The binder covers a patch on a DUF3263 domain-containing protein from Gordonia, made of two helical stretches and the loop between them. The patch has a cluster of nonpolar and aromatic side chains, an arginine at one edge, a pair of acidic residues, and a further nonpolar spot beyond them. All structures and binding effects described here come from computation, not from experiment.

Target sequence: MARSATVGHADELIRFARAWAPFGGPGDEVFVTFGVGQAEFYQRVMSALATNSGGLPVCEAADLQRHCRRQLALLRAGARPSR

Starting design, a 94-residue minibinder: SHLTPEQKRRVLEIIDEVYGEEPGVDPRDIEELRRAAEEAFEAIDRARSRDEVERAAFEFRKRSYEVRRKYGIDARDPRVYSKLVEQKDILLGQ

The predicted pose of the binder on its target:
């Protein structure tokens, strides 16, 4: 019951992130799809992967995790004053 | 088929409303978006799985995003945002 509902949303987040990753990320399509900003989106994808990496081979899950961390770091660097 | 003629018509109308009414958008980019939408309709109508529907919609949405980026059209603008959400919902059957 709870697994089914949670897995469905987690699967959606992961599928979306995988589809857009080869293009450098989804840009504003995240806002259109999920109503959240990119930073929150990548945080949600990483949480979904940590909780449920089911369906993805281990190497693909690791690659996506690394992609999300890189994108989040870039977004945070762009938001801070230059050092 | 997944999409009715009315739904297809509405997807095309949104292209005109978002991009055709913006000053400076090259009509060739709008025509390419129309062609991408027609390709998506055919792929969605033939789709046998949820994944295939999502992939067809993705191809159109990628083209749409590229045009918005090229011309600085902001998806967060409330008039644009509501139309983009409607268009996405139609393509994804939601």
């Amino acid at each position: 019951m709870a697994r089914s509902a949670t897995v469905g949303h987690a699967d959606e987040l992961i599928r979306f992130a995988r589809a857009w990753a080869p293009f450098g990320g989804p840009g504003d399509e995240v806002f259109v799809t999920f109503g959240v900003g990119q930073a929150e989106f990548y945080q949600r994808v990483m949480s979904a992967l940590a909780t449920n990496s089911g369906g993805l081979p281990v190497c693909e899950a690791a690659d996506l995790q690394r992609h999300c961390r890189r994108q989040l770091a870039l977004l945070r660097a762009g938001a801070r004053p230059s050092r | 088929s997944h999409l009715t003629p009315e739904q297809k018509r509405r997807v095309l109308e949104i292209i005109d409303e978002v991009y055709g009414e913006e000053p400076g958008v090259d009509p060739r980019d709008i025509e390419e978006l129309r062609r991408a939408a027609e390709e998506a309709f055919e792929a969605i109508d033939r789709a046998r799985s949820r994944d295939e529907v999502e992939r067809a919609a993705f191809e159109f949405r990628k083209r749409s995003y590229e045009v918005r980026r090229k011309y600085g059209i902001d998806a967060r603008d409330p008039r644009v945002y509501s139309k983009l959400v409607e268009q996405k919902d139609i393509l994804l059957g939601q």

The starting design is the first baseline, and each variant is compared with the baseline of the moment. Substitutions are always in the binder. Its third helix supplies E54, F58, R61, K62, Y65 and R68, which run from target R15 across A19, W20 and F23 to D28 and E29. A binder loop carries A75 and R76, near target D28 and F31, and the fourth helix sets Y81, L84, V85 and K88 along target F31, V32 and T33.

F58L/R68Q is predicted to diminish binding. In the baseline, binder F58 rests on target A19, W20 and F23, while R68 forms salt bridges with target D28 and E29. Leucine offers less nonpolar surface and glutamine has no charge, so either could be responsible. The variant cannot be placed reliably on the target, leaving its contacts unknown.

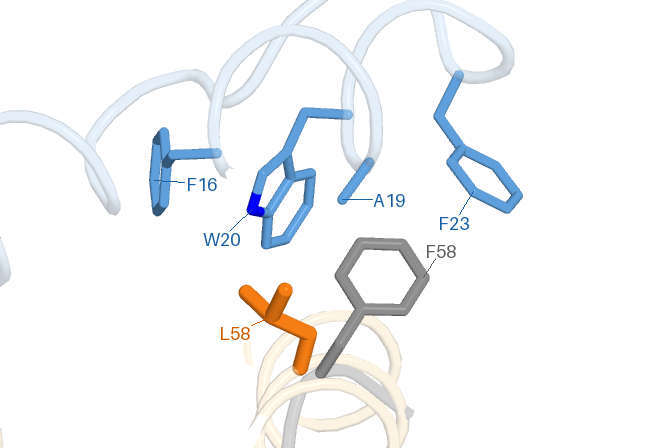
F58L overlaid on the baseline pose near target F16, A19, W20 and F23, with the old side chain gray, the new one orange and target residues blue. These views use one predicted model apiece and draw its polar contacts as dashes; some don't hold up in repeat predictions, and the text doesn't count them.

With R61M, computed binding goes down. Binder R61 lies along target E29, forms a salt bridge with it and hydrogen-bonds to target T33. Methionine keeps a long, flexible chain but cannot replace those polar interactions. Their loss is the likely cause, although the variant's position on the target is uncertain.

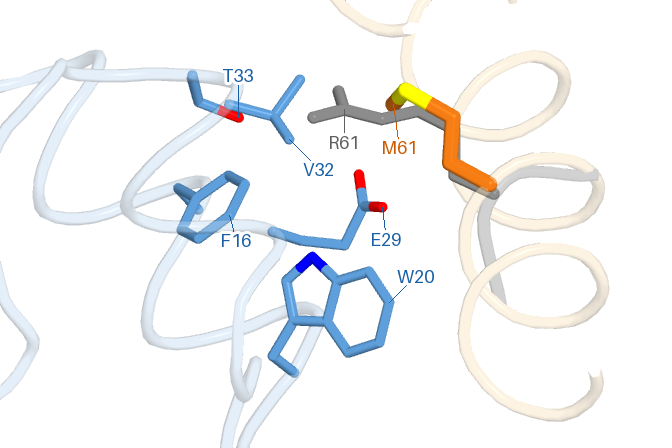
R61M overlaid on the baseline pose, with target F16, W20, E29, V32 and T33.

E54R/K88M is predicted to destabilize the complex severely. Binder E54 pairs with target R15, and K88 leans on target V32 and T33. An arginine at 54 would replace attraction with repulsion, a plausible source of harm, but no dependable pose emerges and the methionine's share is unknown.

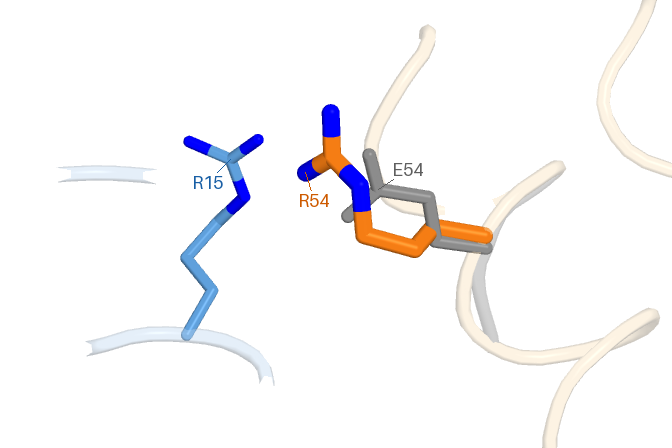
E54R overlaid on the baseline pose beside target R15.

E54Y/L84E leaves predicted binding about the same, and the baseline stays. Binder Y54 only grazes target R15, giving up the salt bridge, while E84 touches target V32 as the leucine does. Binder R61 loses its hydrogen bond to T33, Y65 leaves D28, and binder D74 approaches the like-charged D28. These contacts do not explain the even result, but the salt bridge at 54 is evidently dispensable in this combination.

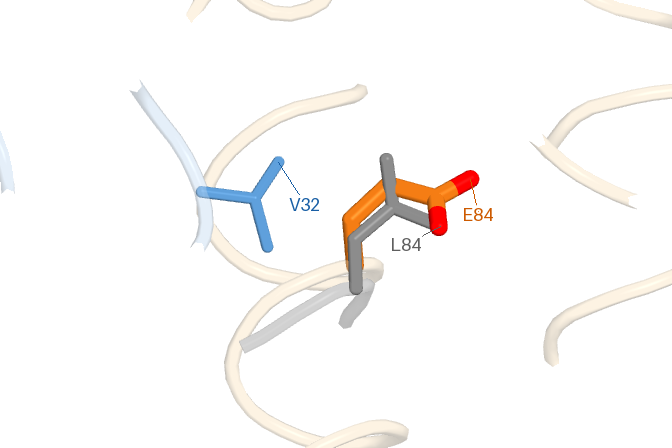
L84E next to target V32.

Predicted binding is weaker for R61Y/Y65W. The baseline has binder R61 engaging target E29 and T33, and Y65 lying over target W20, G27 and D28. The variant removes a positive charge and puts bulky rings one helical turn apart. Lost charge pairing or crowding could each matter, but the pose is too uncertain to tell.

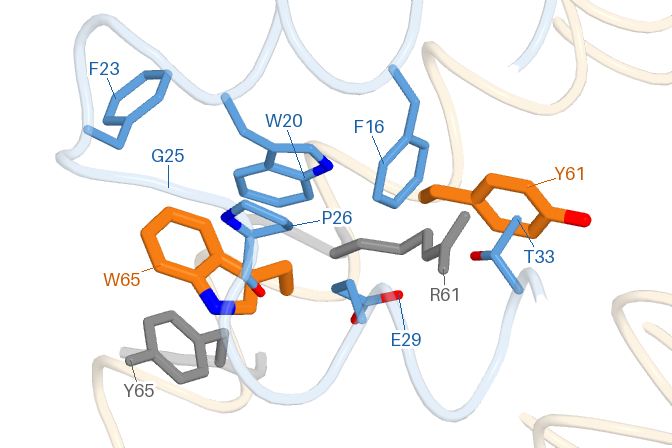
R61Y and Y65W with target F16, W20, F23, P26, E29 and T33.

F58I/S82E is predicted to boost binding greatly and becomes the baseline. Binder I58 meets the same target residues as the phenylalanine: A19, W20 and F23. Binder E59 now reaches F23 as well, and R61 reaches W20. Position 82 has no lasting contact with the target as either serine or glutamate. The compact isoleucine may let the helix settle closer to the aromatic cluster, though this variant alone cannot separate the two substitutions.

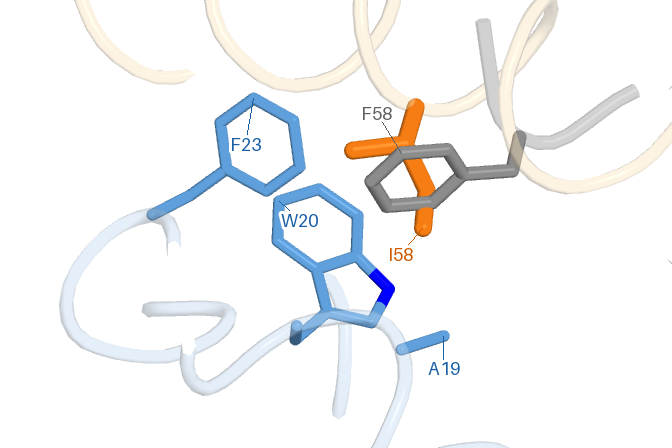
F58I with target A19, W20 and F23.

Computed binding goes down sharply with V85F. Binder residue 85 only brushes target V32 before and after, so the ring gains little. Binder K88 picks up target T33, but E59 loses F23 and binder R50 comes near the like-charged R15. The larger side chain may shift the binder's seating, since these changes extend well beyond its own site.

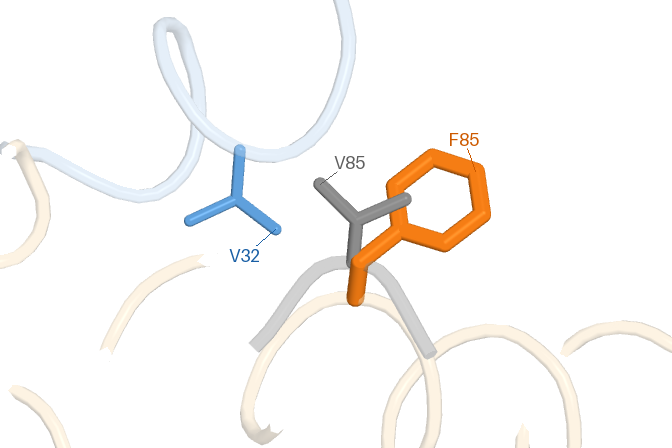
V85F beside target V32.

I58F/Y81F is predicted to diminish binding substantially. Binder F58 still covers target A19, W20 and F23, and F81 keeps the tyrosine's contacts with target F31 and V32. Binder K62 gains W20, but the E59 contact with F23 and the R61 contact with W20 disappear. Both arrived with isoleucine, which points toward position 58 without excluding a cost from the lost hydroxyl at 81.

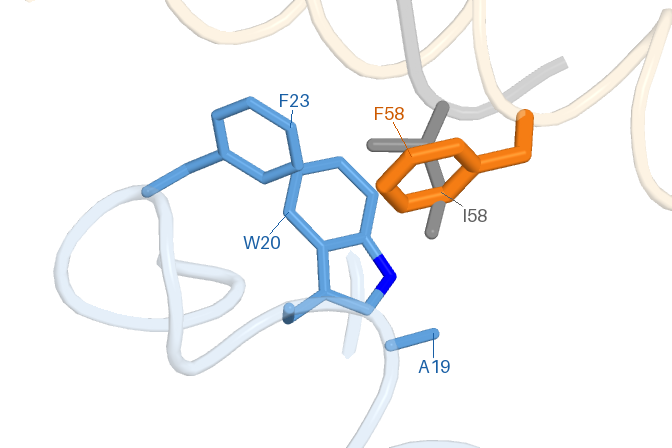
I58F with target A19, W20 and F23.

For E59A/L84F, predicted binding is much weaker. The short alanine at 59 scarcely reaches target F23, and F84 has only a slight hold on target V32 compared with leucine. Binder A75 gains a backbone hydrogen bond to target D28, but D74 also nears that negative charge, and R61 loses its hydrogen bond to T33. Poorer contact at either substituted site could account for the decline.

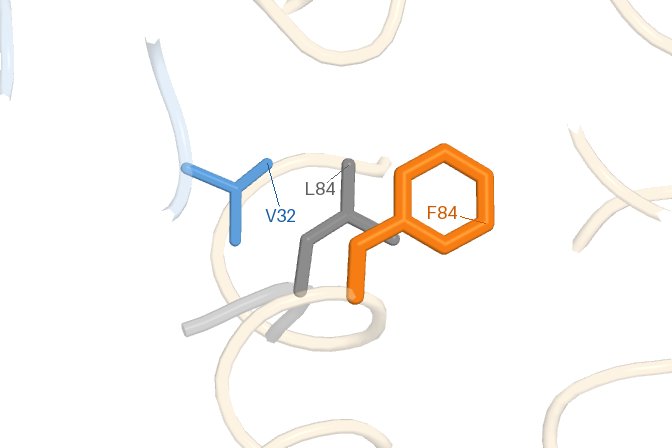
L84F beside target V32.

E54R/R68M is predicted to destabilize the complex strongly. It removes binder E54's salt bridge with target R15 and R68's salt bridges with target D28 and E29, and no trustworthy pose results. Both variants with arginine at 54 fare badly, whereas the one with tyrosine does not. That fits repulsion from R15, although each carries a second substitution.

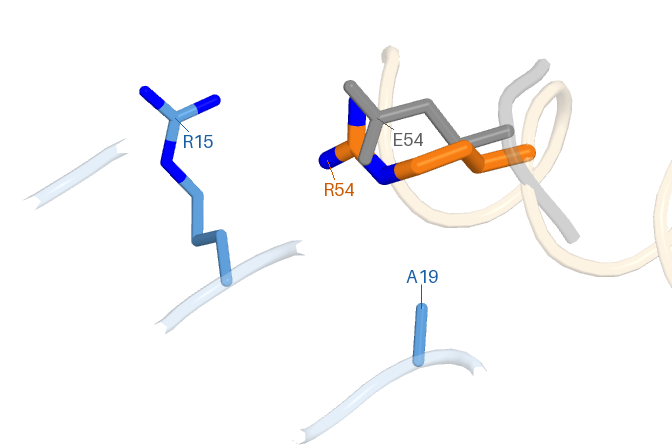
E54R near target R15 and A19.

R61N makes computed binding go down steeply. In this baseline, binder R61 touches target W20 as well as pairing with E29 and hydrogen-bonding to T33. Asparagine is polar, but short and neutral, and the variant has no well-defined placement. Together with R61M, this suggests that neither length nor polarity alone replaces a long, positively charged side chain.

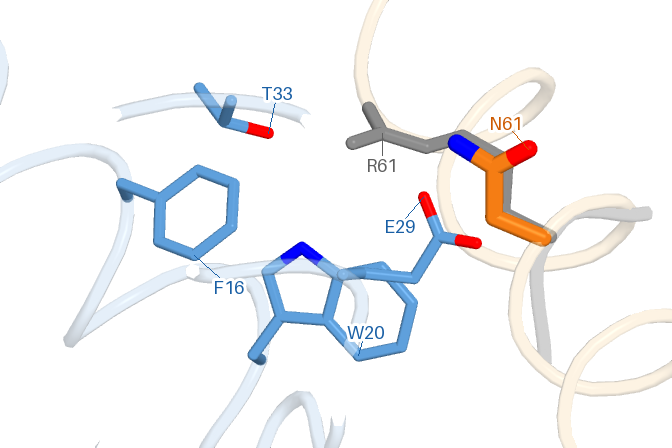
R61N overlaid on the baseline pose, with target F16, W20, E29 and T33.

Y81N is predicted to stabilize the complex and is carried forward into the baseline. Binder Y81 touches target F31 and V32, while the smaller N81 keeps only F31. At the other end of the interface, binder R50 comes to rest against target R15 despite their like charges. The contacts give no clear reason for the gain; removing the ring may let the binder sit more comfortably.

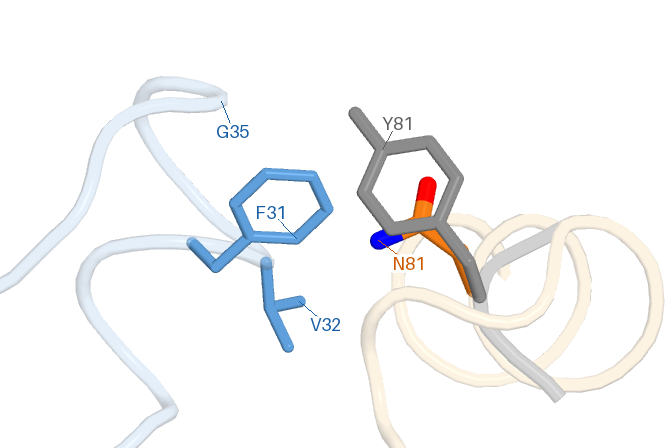
Y81N with target F31, V32 and G35.

With E22Y/E59W, computed binding hardly moves, and neither substitution is kept. Binder position 22 lies in a loop and makes no consistent target contact in either form. W59 lies against target F23, as glutamate does. Binder K62 gains contact with W20 and a hydrogen bond to the F23 backbone, while R50 no longer rests on R15. Position 59 seems to have room for a large ring without benefiting from it.

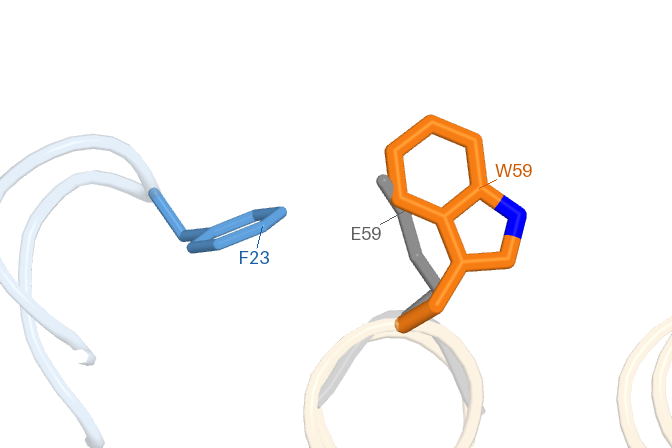
E59W beside target F23.

Y65L/K88V is predicted to diminish binding. Binder Y65 covers target G27 and D28, whereas leucine only skims P26, G27 and D28. V88 retains the lysine's contact with target V32. A flat ring probably suits the exposed backbone around the glycine better than leucine does, though the loss of charge at 88 may also contribute.

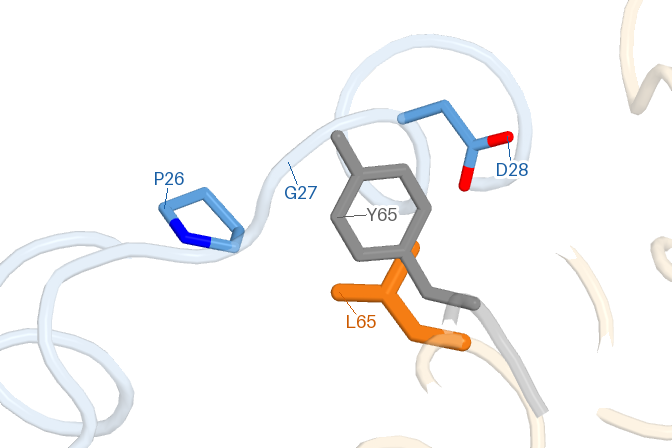
Y65L with target P26, G27 and D28.

L84F on its own gives much weaker predicted binding. The ring still touches target V32, but binder I58 loses F23 and R50 moves away from R15. As in E59A/L84F, binder A75 forms a backbone hydrogen bond to target D28 while D74 approaches that like charge. The recurring pattern suggests that a ring at 84 tilts the binder, a problem apparently avoided by the slimmer leucine and glutamate.

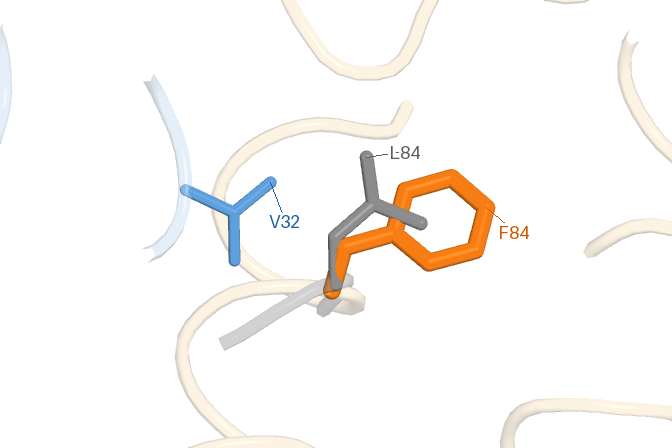
L84F against target V32.

Y65L/R68M is predicted to destabilize the complex markedly. Binder L65 touches target E29 in place of the tyrosine's G27 and D28. M68 makes no stable target contact, so the salt bridges with D28 and E29 are gone, and R61 also loses its hydrogen bond to T33. The decline exceeds that of Y65L/K88V on the same baseline, which suggests that the charge at 68 matters.

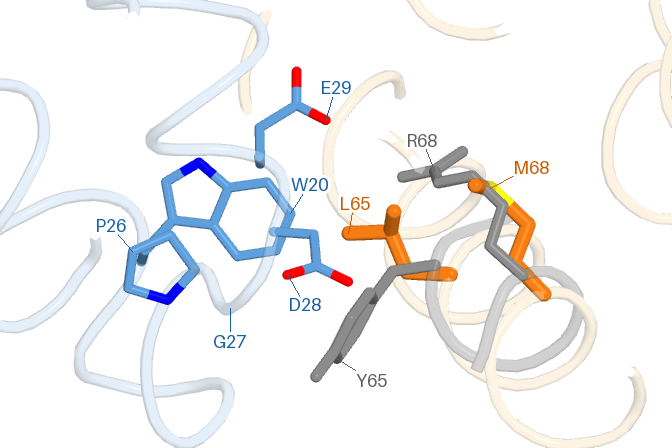
Y65L and R68M with target W20, P26, G27, D28 and E29.

When I58F is made alone, computed binding goes down a long way. Both side chains touch target A19, W20 and F23, and with phenylalanine binder Y65 gains W20 and E29. However, binder D51 loses a salt bridge with target R15, R50 withdraws from R15, and D74 nears D28. This isolates the preference for isoleucine at 58, probably a matter of shape, since its immediate partners are unchanged.

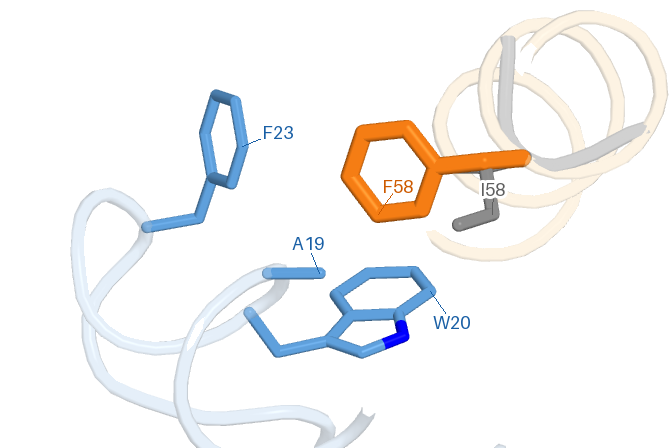
I58F with target A19, W20 and F23, the baseline binder overlaid on the variant's pose.

R50K/E54L is predicted to diminish binding considerably. Binder K50 does not keep the arginine's contact with target R15, and L54 trades the salt bridge for nonpolar contact with R15 and A19. Binder K62 gains W20, while R61 loses its hydrogen bond to T33. A looser hold on R15 is a reasonable explanation, but E54Y/L84E gives up the same salt bridge without harm, so that loss may not be the whole cause.

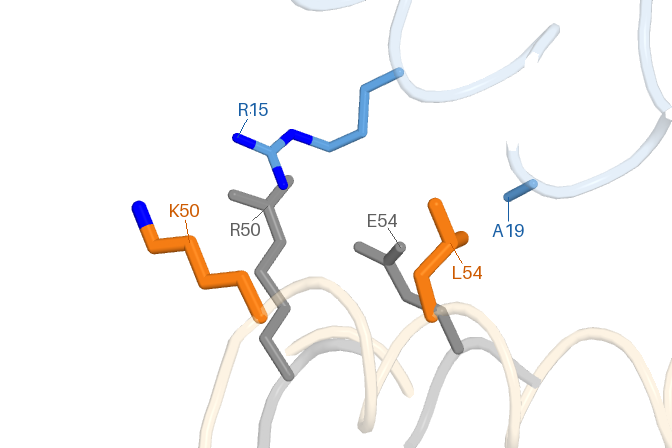
E54L and R50K near target R15 and A19.

The best design overall is the starting design with F58I/Y81N/S82E. Its predicted binding is much stronger than that of the start, and its interface is modelled with confidence.

Final sequence: SHLTPEQKRRVLEIIDEVYGEEPGVDPRDIEELRRAAEEAFEAIDRARSRDEVERAAIEFRKRSYEVRRKYGIDARDPRVNEKLVEQKDILLGQ

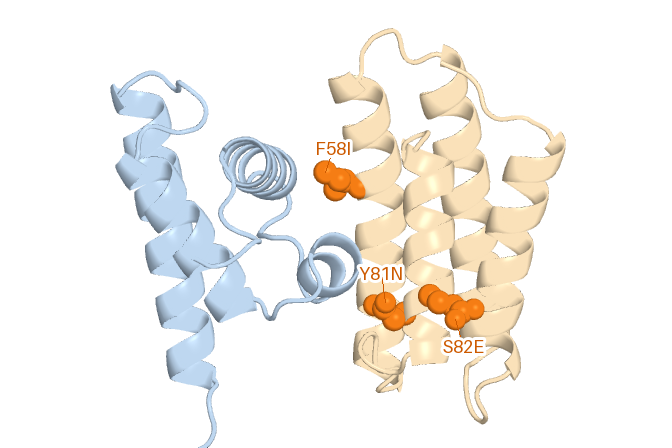
The final complex, with the target pale blue, the binder pale orange and the side chains that differ from the start as orange spheres.

For this target, the predictions favor a compact, branched hydrophobic residue at binder position 58, facing target A19, W20 and F23, with isoleucine well ahead of phenylalanine. They also favor long, positive side chains at the acidic pair, D28 and E29. The evidence is firmest for binder R61, which also reaches target W20 and T33, while R68 is supported only by paired substitutions. The same caution applies to keeping tyrosine at 65, over target G27 and D28. Binder position 59 accepts glutamate or tryptophan beside target F23.

Around target R15, the favored arrangement is binder D51 and E54, with R50 alongside. Tyrosine at 54 is tolerated in one combination, but arginine there is best avoided. Along target F31 and V32, the predictions favor modest side chains on the fourth helix: asparagine over tyrosine at 81, leucine at 84 and valine at 85. The clearest things to avoid are phenylalanine at 58, 84 or 85 and a neutral residue at 61.